The binder covered a mostly helical surface of a TetR family transcriptional regulator C-terminal domain-containing protein from an unclassified Curtobacterium. Aromatic and aliphatic side chains lined this surface, with charged residues around its edges. The binder was a 126-residue nanobody, numbered here sequentially along its chain, as is the target.

Target sequence: SLASSADTSVDGADYYRSAYRRFRETIRAGLTADVRDGREPATMDPVRGAKQLLALYDGLRLQSLLTADTDVVDEFDRAATRMRRGWSEQYEQPTYWDIPIAPRT

Starting nanobody: EVQLLESGGGLVQAGDSLRLSCAASGRLSSSAPRGWFRQAPGKEREFVAAIRGKDGETYYADSVKGRFTISRDNAKNTVYLQMNSLKPEDTAIYYCAAGLMLFANPEYAFALGPYWGQGTQVTVSS

Computed backbone of the complex, before any changes:
Amino acid sequence: SLASSADTSVDGADYYRSAYRRFRETIRAGLTADVRDGREPATMDPVRGAKQLLALYDGLRLQSLLTADTDVVDEFDRAATRMRRGWSEQYEQPTYWDIPIAPRT
Amino acid sequence: EVQLLESGGGLVQAGDSLRLSCAASGRLSSSAPRGWFRQAPGKEREFVAAIRGKDGETYYADSVKGRFTISRDNAKNTVYLQMNSLKPEDTAIYYCAAGLMLFANPEYAFALGPYWGQGTQVTVSS
Repeated sequence: SLASSADTSVDGADYYRSAYRRFRETIRAGLTADVRDGREPATMDPVRGAKQLLALYDGLRLQSLLTADTDVVDEFDRAATRMRRGWSEQYEQPTYWDIPIAPRT
Repeated sequence: EVQLLESGGGLVQAGDSLRLSCAASGRLSSSAPRGWFRQAPGKEREFVAAIRGKDGETYYADSVKGRFTISRDNAKNTVYLQMNSLKPEDTAIYYCAAGLMLFANPEYAFALGPYWGQGTQVTVSS
């Protein structure tokens, strides 16, 4: 039987939920400090940023575990860098996808 | 999978110098944040130094500024910590880390999924 596993599983789930919540809060607090210190634009929302950065990390970790061909650090750096470049802009819901695409040379 | 291996620790006298090395194996971007943390007995792990970005921008804890220098050799996938003017207070296990680029504050650069080495002991006697 797996009775001891089941008990550990319930405790493990609570542990992971608490750890996850603390992890996201750490990211939010760091972003809030960067905004306060002028290292990120005032238009950036630290709560939204933390959700998005953690979601990015979670997704890349999952790919890394399932496909073994994902460099989590490199992919995170590339995606997060693009994300941060947009944080100085005020969000407006688009009526069309209107992000400019630079001409190819 | 990234693996980090520290070397260069040892027993030295106050005022001496040591150079720590941290070699990385596996796939790791040359611009990925790399850093050093330390943990003295009975204390929490604390930030020492970091290097990040394409240009090798460096960051230091106040307690080591002017005495420690972090550098990297991308060809060898290795970062170094040059520790000069060592004090007994610098006694600790030194851990290297590779992290994600999250924040301007380098102490939080390693908050998500950092890779850690096993540590190397530095002991500074008076």

All structures and binding effects described here were computed, not measured. Each design added substitutions to the best sequence so far, called the reference, and was compared with it. At the start, the binder's CDR3 loop laid L100, F103 and L112 on the target's hydrophobic side chains, while its backbone hydrogen-bonded to target D34 and R84.

## Design 1: N105G/L112D

In CDR3, N105 grazed target D34, and L112 packed against target F23, I27, Y57 and F76. Adding N105G/L112D was predicted to weaken binding. No reliable pose emerged. Burying a carboxylate among hydrophobic residues was probably costly, although the glycine may also have contributed.

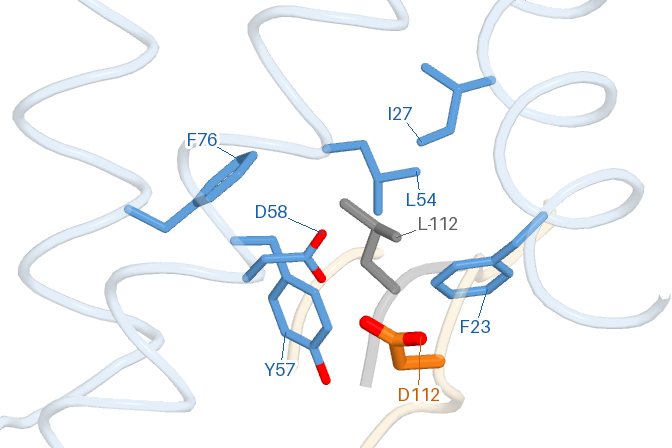
L112D laid onto the earlier pose near target F23, I27, Y57 and F76, with the old side chain gray, the new one orange and target residues blue. Each close-up shows one of several predicted models, with close polar atoms joined by dashes; the text goes by what most predictions agree on, which may be fewer bonds.

## Design 2: A111G

A111, also in CDR3, lightly touched target F23 and T26. The A111G variant looked like a worse binder than the reference in the model, and could not be placed with confidence. Glycine allows more backbone conformations, so it may have loosened the loop.

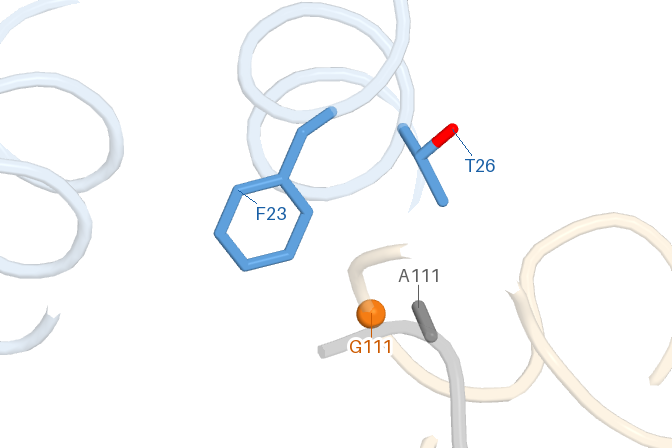
A111G beside target F23 and T26.

## Design 3: G99R/G113V

Of these CDR3 glycines, G99 had no stable target contact and G113 brushed target F23 and Y57. The prediction was that G99R/G113V weakened binding. The pose was uncertain; either larger side chain could have disturbed the loop's shape.

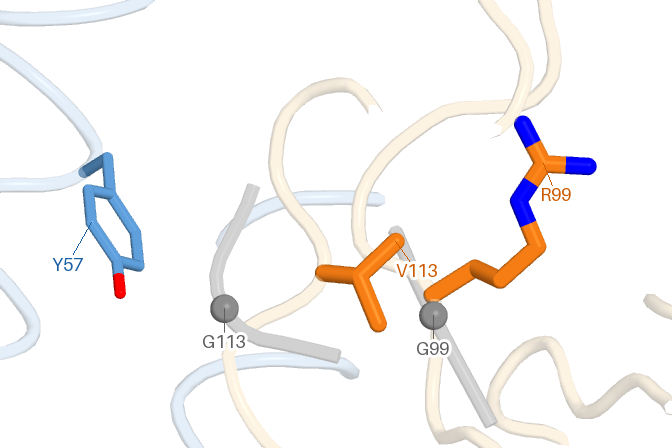
G99R/G113V with target Y57.

## Design 4: R27L/L102F

R27 in CDR1 only skimmed target D71, while L102 in CDR3 made a backbone hydrogen bond to target R84. Adding R27L/L102F was expected to tighten binding, and this design became the reference.

Binder L27 now rested on target D69 and D71. F102 kept the backbone bond and packed against target L31, L53, F76, A80, R84 and W87. Filling that largely hydrophobic space plausibly helped, but neither substitution was tested alone.

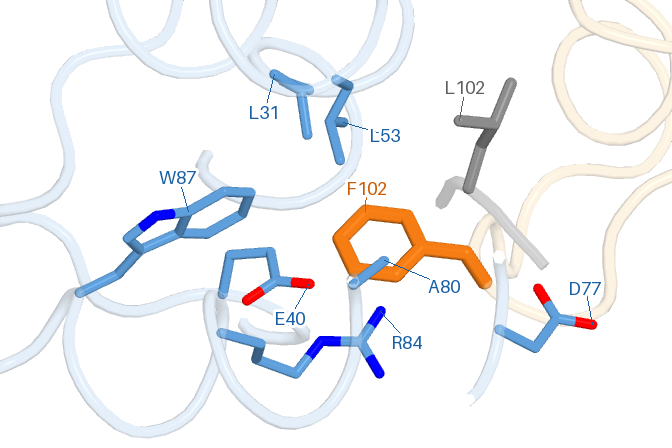
L102F among target L31, L53, A80, R84 and W87.

## Design 5: G99A

Binder G99 now lay in slight contact with target V73. The G99A variant was modelled as a worse binder than the reference. It gave no dependable pose, so contacts could not explain the cost of one methyl group.

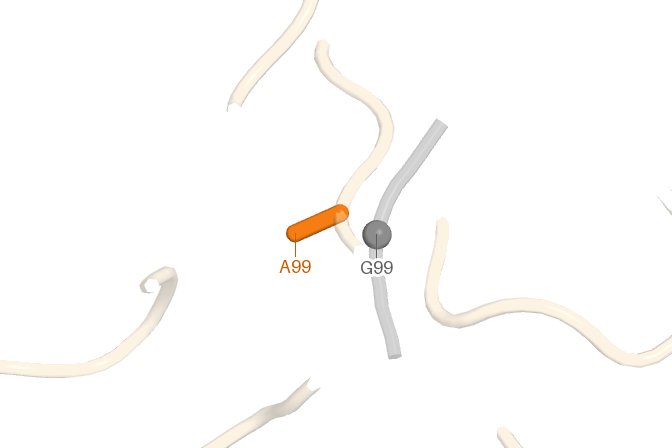
G99A, with no target residue close enough to be drawn.

## Design 6: A111T

Binder A111 still sat at the fringe of target F23 and T26. The calculation suggested that A111T left binding about unchanged, and it was not kept. The threonine packed on target T26 and I27, but this added contact apparently brought no net benefit.

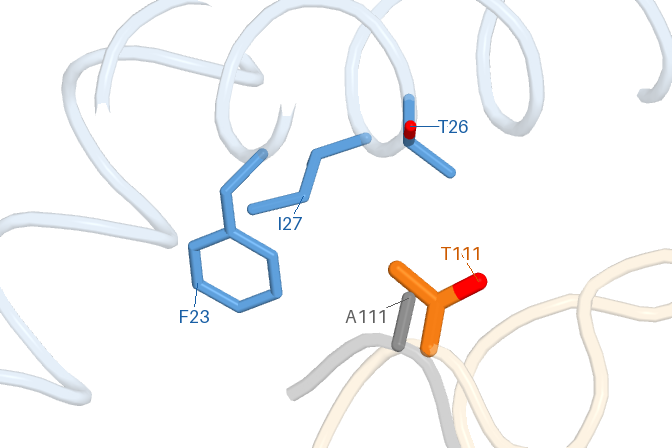
A111T beside target F23, T26 and I27.

## Design 7: A104G

A104 in CDR3 leaned on target R39. Adding A104G was predicted to make little difference, so alanine stayed. The glycine backbone hydrogen-bonded to target D34 and the backbone of G30, and binder F103 reached target L53. Meanwhile, binder L27 and L28 lost their packing on target D71 and V73, respectively. These gains and losses may have cancelled.

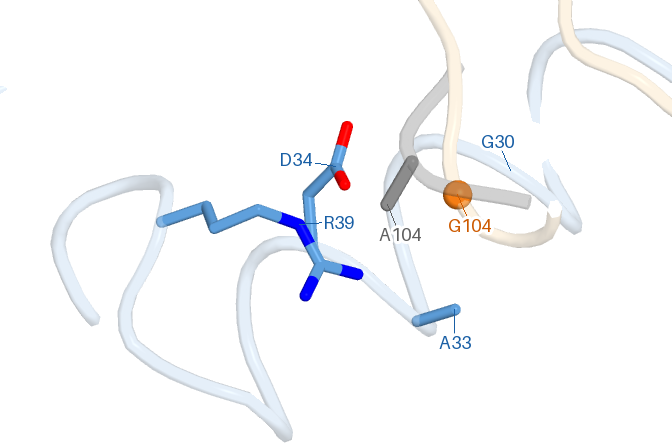
A104G near target G30, D34 and R39, with the old binder laid onto the new pose.

## Design 8: F103R/L112F

Binder F103 covered target I27, G30 and L31, and binder L112 lay against target F23, I27, Y57 and F76. The F103R/L112F variant looked far worse than the reference in predicted binding. No convincing pose was found. Arginine brought charge to a nonpolar patch, and phenylalanine may have crowded the leucine's site; either could have been responsible.

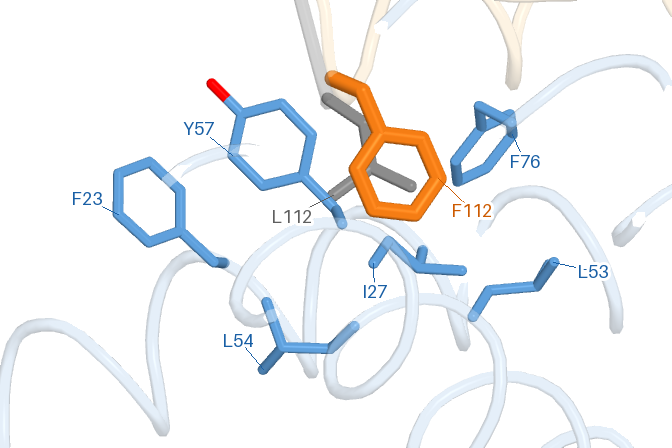
L112F among target F23, I27, Y57 and F76.

## Design 9: S29K/F103W

S29 in CDR1 grazed target D71, while binder F103 lay across target I27, G30 and L31. The model suggested that S29K/F103W weakened binding.

The lysine only brushed target D74 and D77, without a salt bridge. Tryptophan retained the packing and hydrogen-bonded to the backbone of target G30, but binder L28 came away from target V73. The new bond seemingly did not offset the pair's costs.

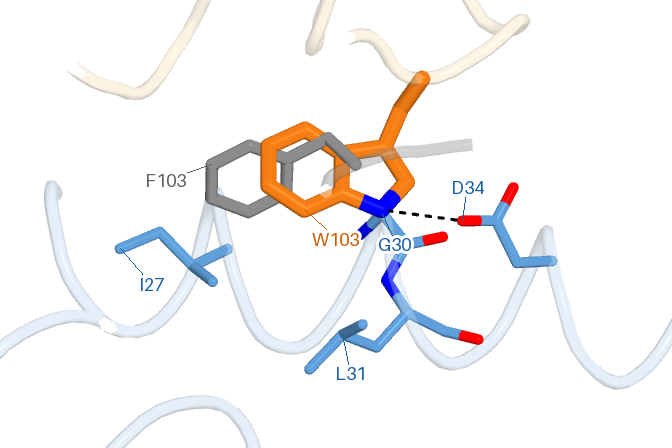
F103W near target I27, G30 and L31, with the old binder laid onto the new pose.

## Design 10: F103Y/A111V

Binder F103 packed on target I27, G30 and L31, and binder A111 made glancing contact with target F23 and T26. Adding F103Y/A111V was expected to weaken binding. The pose was unresolved. Since the similarly shaped threonine had been tolerated at 111, the tyrosine hydroxyl was the likelier, though unproven, culprit.

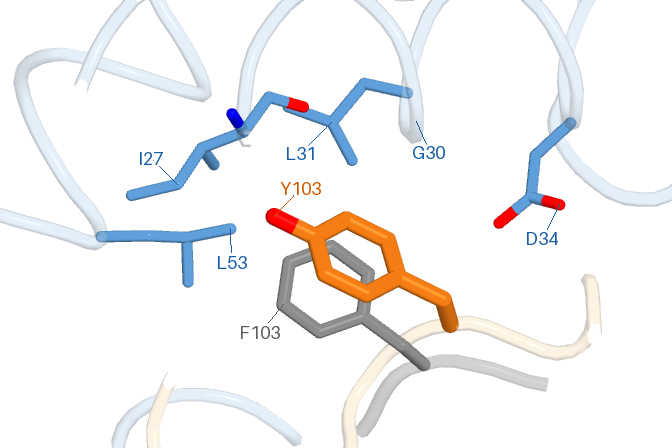
F103Y near target I27, G30, L31 and D34.

## Design 11: G99I/F102L

Binder G99 skimmed target V73, while binder F102 occupied the space by target L31, L53, F76 and W87 and bonded to R84 through its backbone. The G99I/F102L variant was modelled as a better binder and became the reference.

I99 still hardly touched V73. L102 packed on target I27, L53 and F76 and kept the R84 bond. Binder M101 gained its own backbone bond to R84, while binder L112 left F76. The loop may have settled differently, but why isoleucine was accepted where alanine had not been remained unclear.

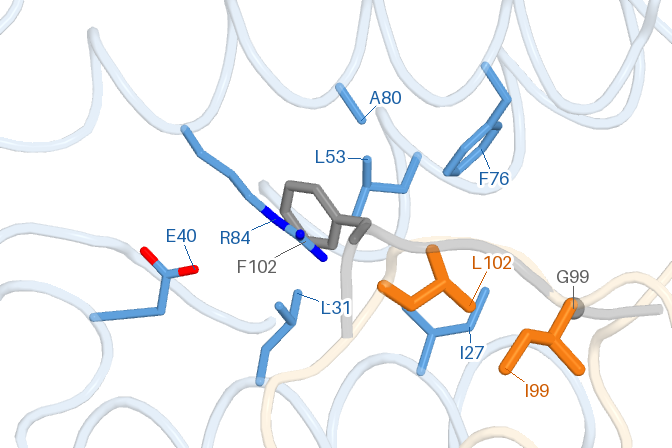
G99I/F102L with target I27, L53, F76 and R84.

## Design 12: L27F/L100I

Binder L27 rested on target D69, T70 and D71, and binder L100 on target Y57 and F76. The prediction was that L27F/L100I weakened binding.

F27 kept the same partners, and I100 added target V72 and V73. CDR1 gained packing on target V73 and D74, but binder P114 lost target Y57. Isoleucine's branching may have shifted CDR3, though the contacts gave no clear explanation.

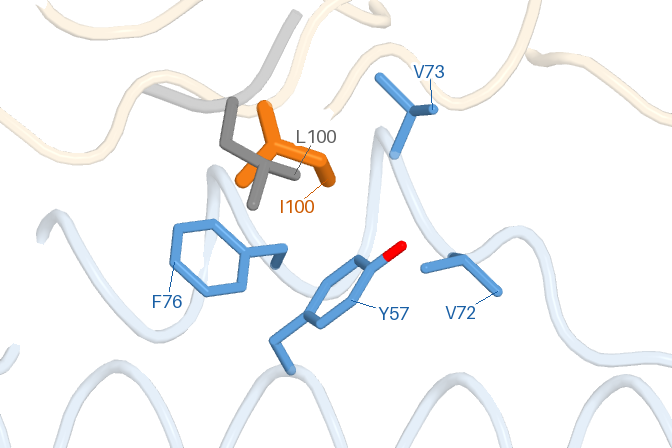
L100I among target Y57, V72, V73 and F76.

## Design 13: L100Y/Y115I

In CDR3, L100 packed on target Y57 and F76, and Y115 on target V73. Adding L100Y/Y115I was predicted to weaken binding.

Y100 reached target V72 and V73 as well, and binder R52 gained a salt bridge to target D77. However, I115 scarcely met V73, and binder P114 lost both Y57 and V73. Poorer packing at this end of the loop may have outweighed the gains.

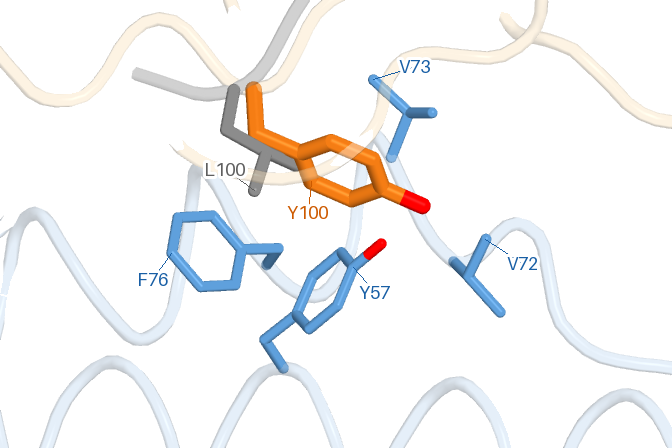
L100Y among target Y57, V72, V73 and F76.

## Design 14: E57S/L102F/A104R

Binder E57 in CDR2 had no lasting target contact. L102 packed on target I27, L53 and F76, while A104 touched target R39 and bonded to D34 through its backbone. The E57S/L102F/A104R variant looked like a better binder in the model and became the reference.

S57 stayed clear of the target, and F102 added target F23 and Y57. R104 kept the D34 bond, hydrogen-bonded to the R39 backbone and formed a salt bridge with target E40, although it approached the like-charged target R84. Fuller packing and charge pairing could both have helped; their shares were not separated.

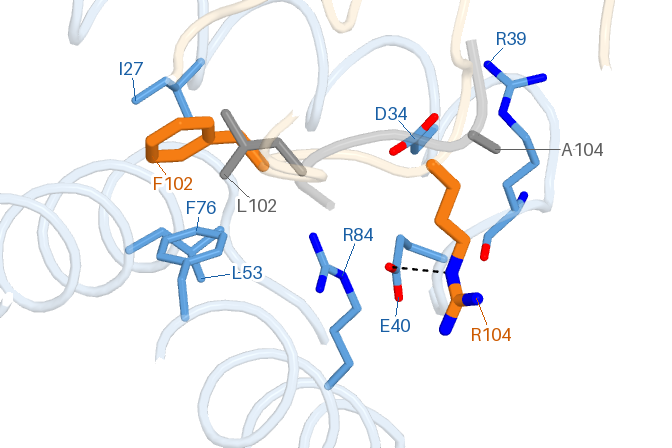
L102F/A104R with target I27, D34, R39, E40, L53, F76 and R84.

## Design 15: F103P/R104Y/Y115N

Binder F103 covered target I27, G30 and L31, R104 paired with target E40, and Y115 rested on target V73. The calculation indicated that F103P/R104Y/Y115N weakened binding.

The pose shifted. P103 kept the same partners, but Y104 lacked the salt bridge and N115 made no stable contact. Binder F102 moved from target F23 and I27 toward A80 and R84, and binder M101 lost its R84 bond. Several losses probably combined.

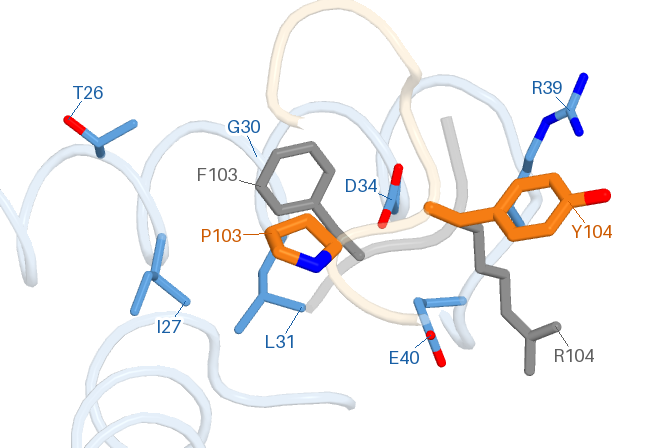
F103P/R104Y near target I27, G30, L31, D34, R39 and E40.

## Design 16: A98M/L112Y/P114I

In CDR3, A98 brushed target V73, L112 packed on target F23 and T26, and P114 on target Y57 and R61. Adding A98M/L112Y/P114I was expected to weaken binding.

M98 packed on V73, Y112 kept the leucine's partners, and I114 traded R61 for V73. Binder L28 lost V73, perhaps crowded out, and removing proline may have relaxed the loop.

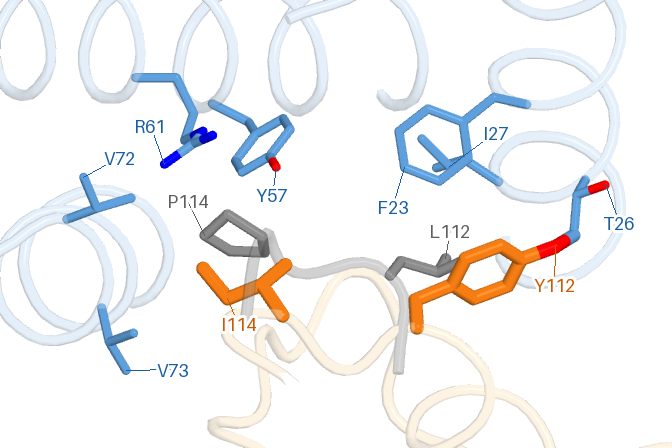
L112Y/P114I with target F23, T26, Y57, R61 and V73.

## Design 17: A32P/Y108I

A32 in CDR1 packed on target V73, whereas Y108 in CDR3 had no persistent target contact. The A32P/Y108I variant was modelled as a far worse binder than the reference.

P32 still met V73 and I108 reached target T26, but the pose moved. Binder M101 and F102 made backbone bonds to target D77, while M101 lost its R84 bond and F102 left target F23. Either substitution may have altered the loops' internal support.

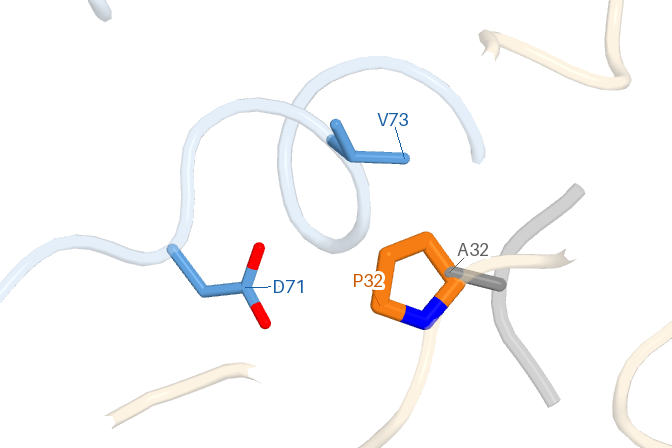
A32P near target D71 and V73.

## Design 18: L28Y

L28 in CDR1 packed against target V73. The prediction was that L28Y strengthened binding, and it became the reference. Tyrosine kept that contact, and neighbouring binder S29 gained packing on target D74. The broader ring may have seated CDR1 more snugly.

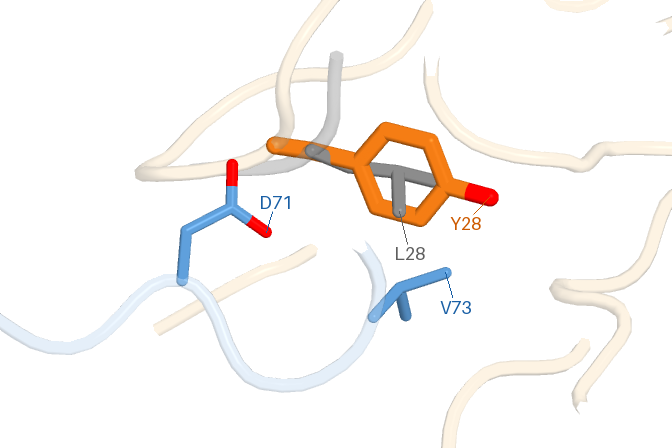
L28Y beside target D71 and V73.

## Design 19: Y28L/A111S

Binder Y28 lay on target V73, and binder A111 no longer held a steady contact. Adding Y28L/A111S was predicted to weaken binding. Leucine still met V73 and serine stayed off the target, but binder S29 lost target D74 and binder R52 lost its salt bridge to target D77. This fitted a benefit from tyrosine, although serine may have contributed.

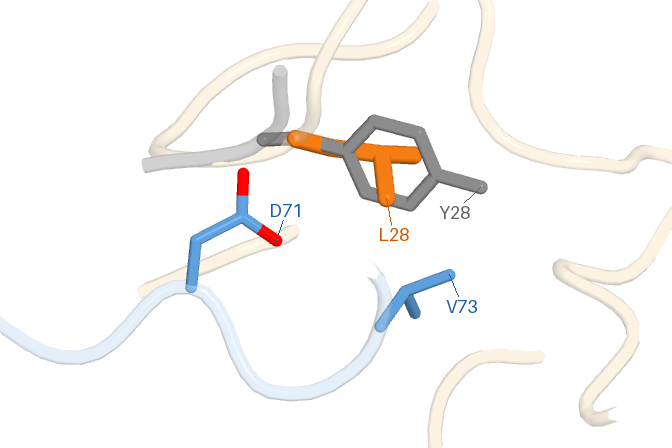
Y28L beside target D71 and V73.

## What the predictions favored

Design 18 was the best overall, carrying R27L/L28Y/E57S/G99I/L102F/A104R. Its predicted binding was far better than that of the starting nanobody, with moderate confidence in the modelled interface.

Final nanobody: EVQLLESGGGLVQAGDSLRLSCAASGLYSSSAPRGWFRQAPGKEREFVAAIRGKDGSTYYADSVKGRFTISRDNAKNTVYLQMNSLKPEDTAIYYCAAILMFFRNPEYAFALGPYWGQGTQVTVSS

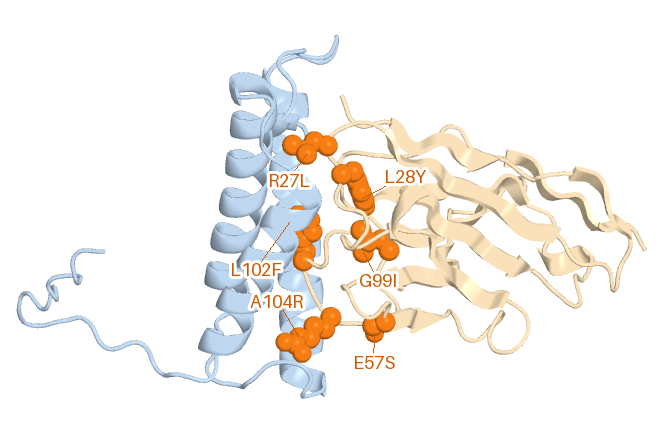
The final complex, with the target pale blue, the binder pale orange and side chains that differ from the start as orange spheres.

The predictions favored a hydrophobic CDR3 core: leucine at 100 against target Y57, V73 and F76, phenylalanine at 102 against target F23, I27, L53, Y57 and F76, and phenylalanine at 103 over target I27, G30 and L31. Binder L112, P114 and Y115 extended this packing. In CDR1, they favored leucine at 27 on target D69 to D71 and tyrosine at 28 on target V73, the only gain traced to a single substitution.

Around that core, the favored design paired binder R104 with target E40 and binder R52 with target D77, and offered backbone hydrogen bonds to target D34, D71 and R84.

The predictions argued against glycine at binder position 111 and, from combined substitutions only, against charge at 103 or 112, replacing P114 or Y115, and the A32P/Y108I pair. Extra contacts alone were a poor guide, since they often came with losses elsewhere in the interface.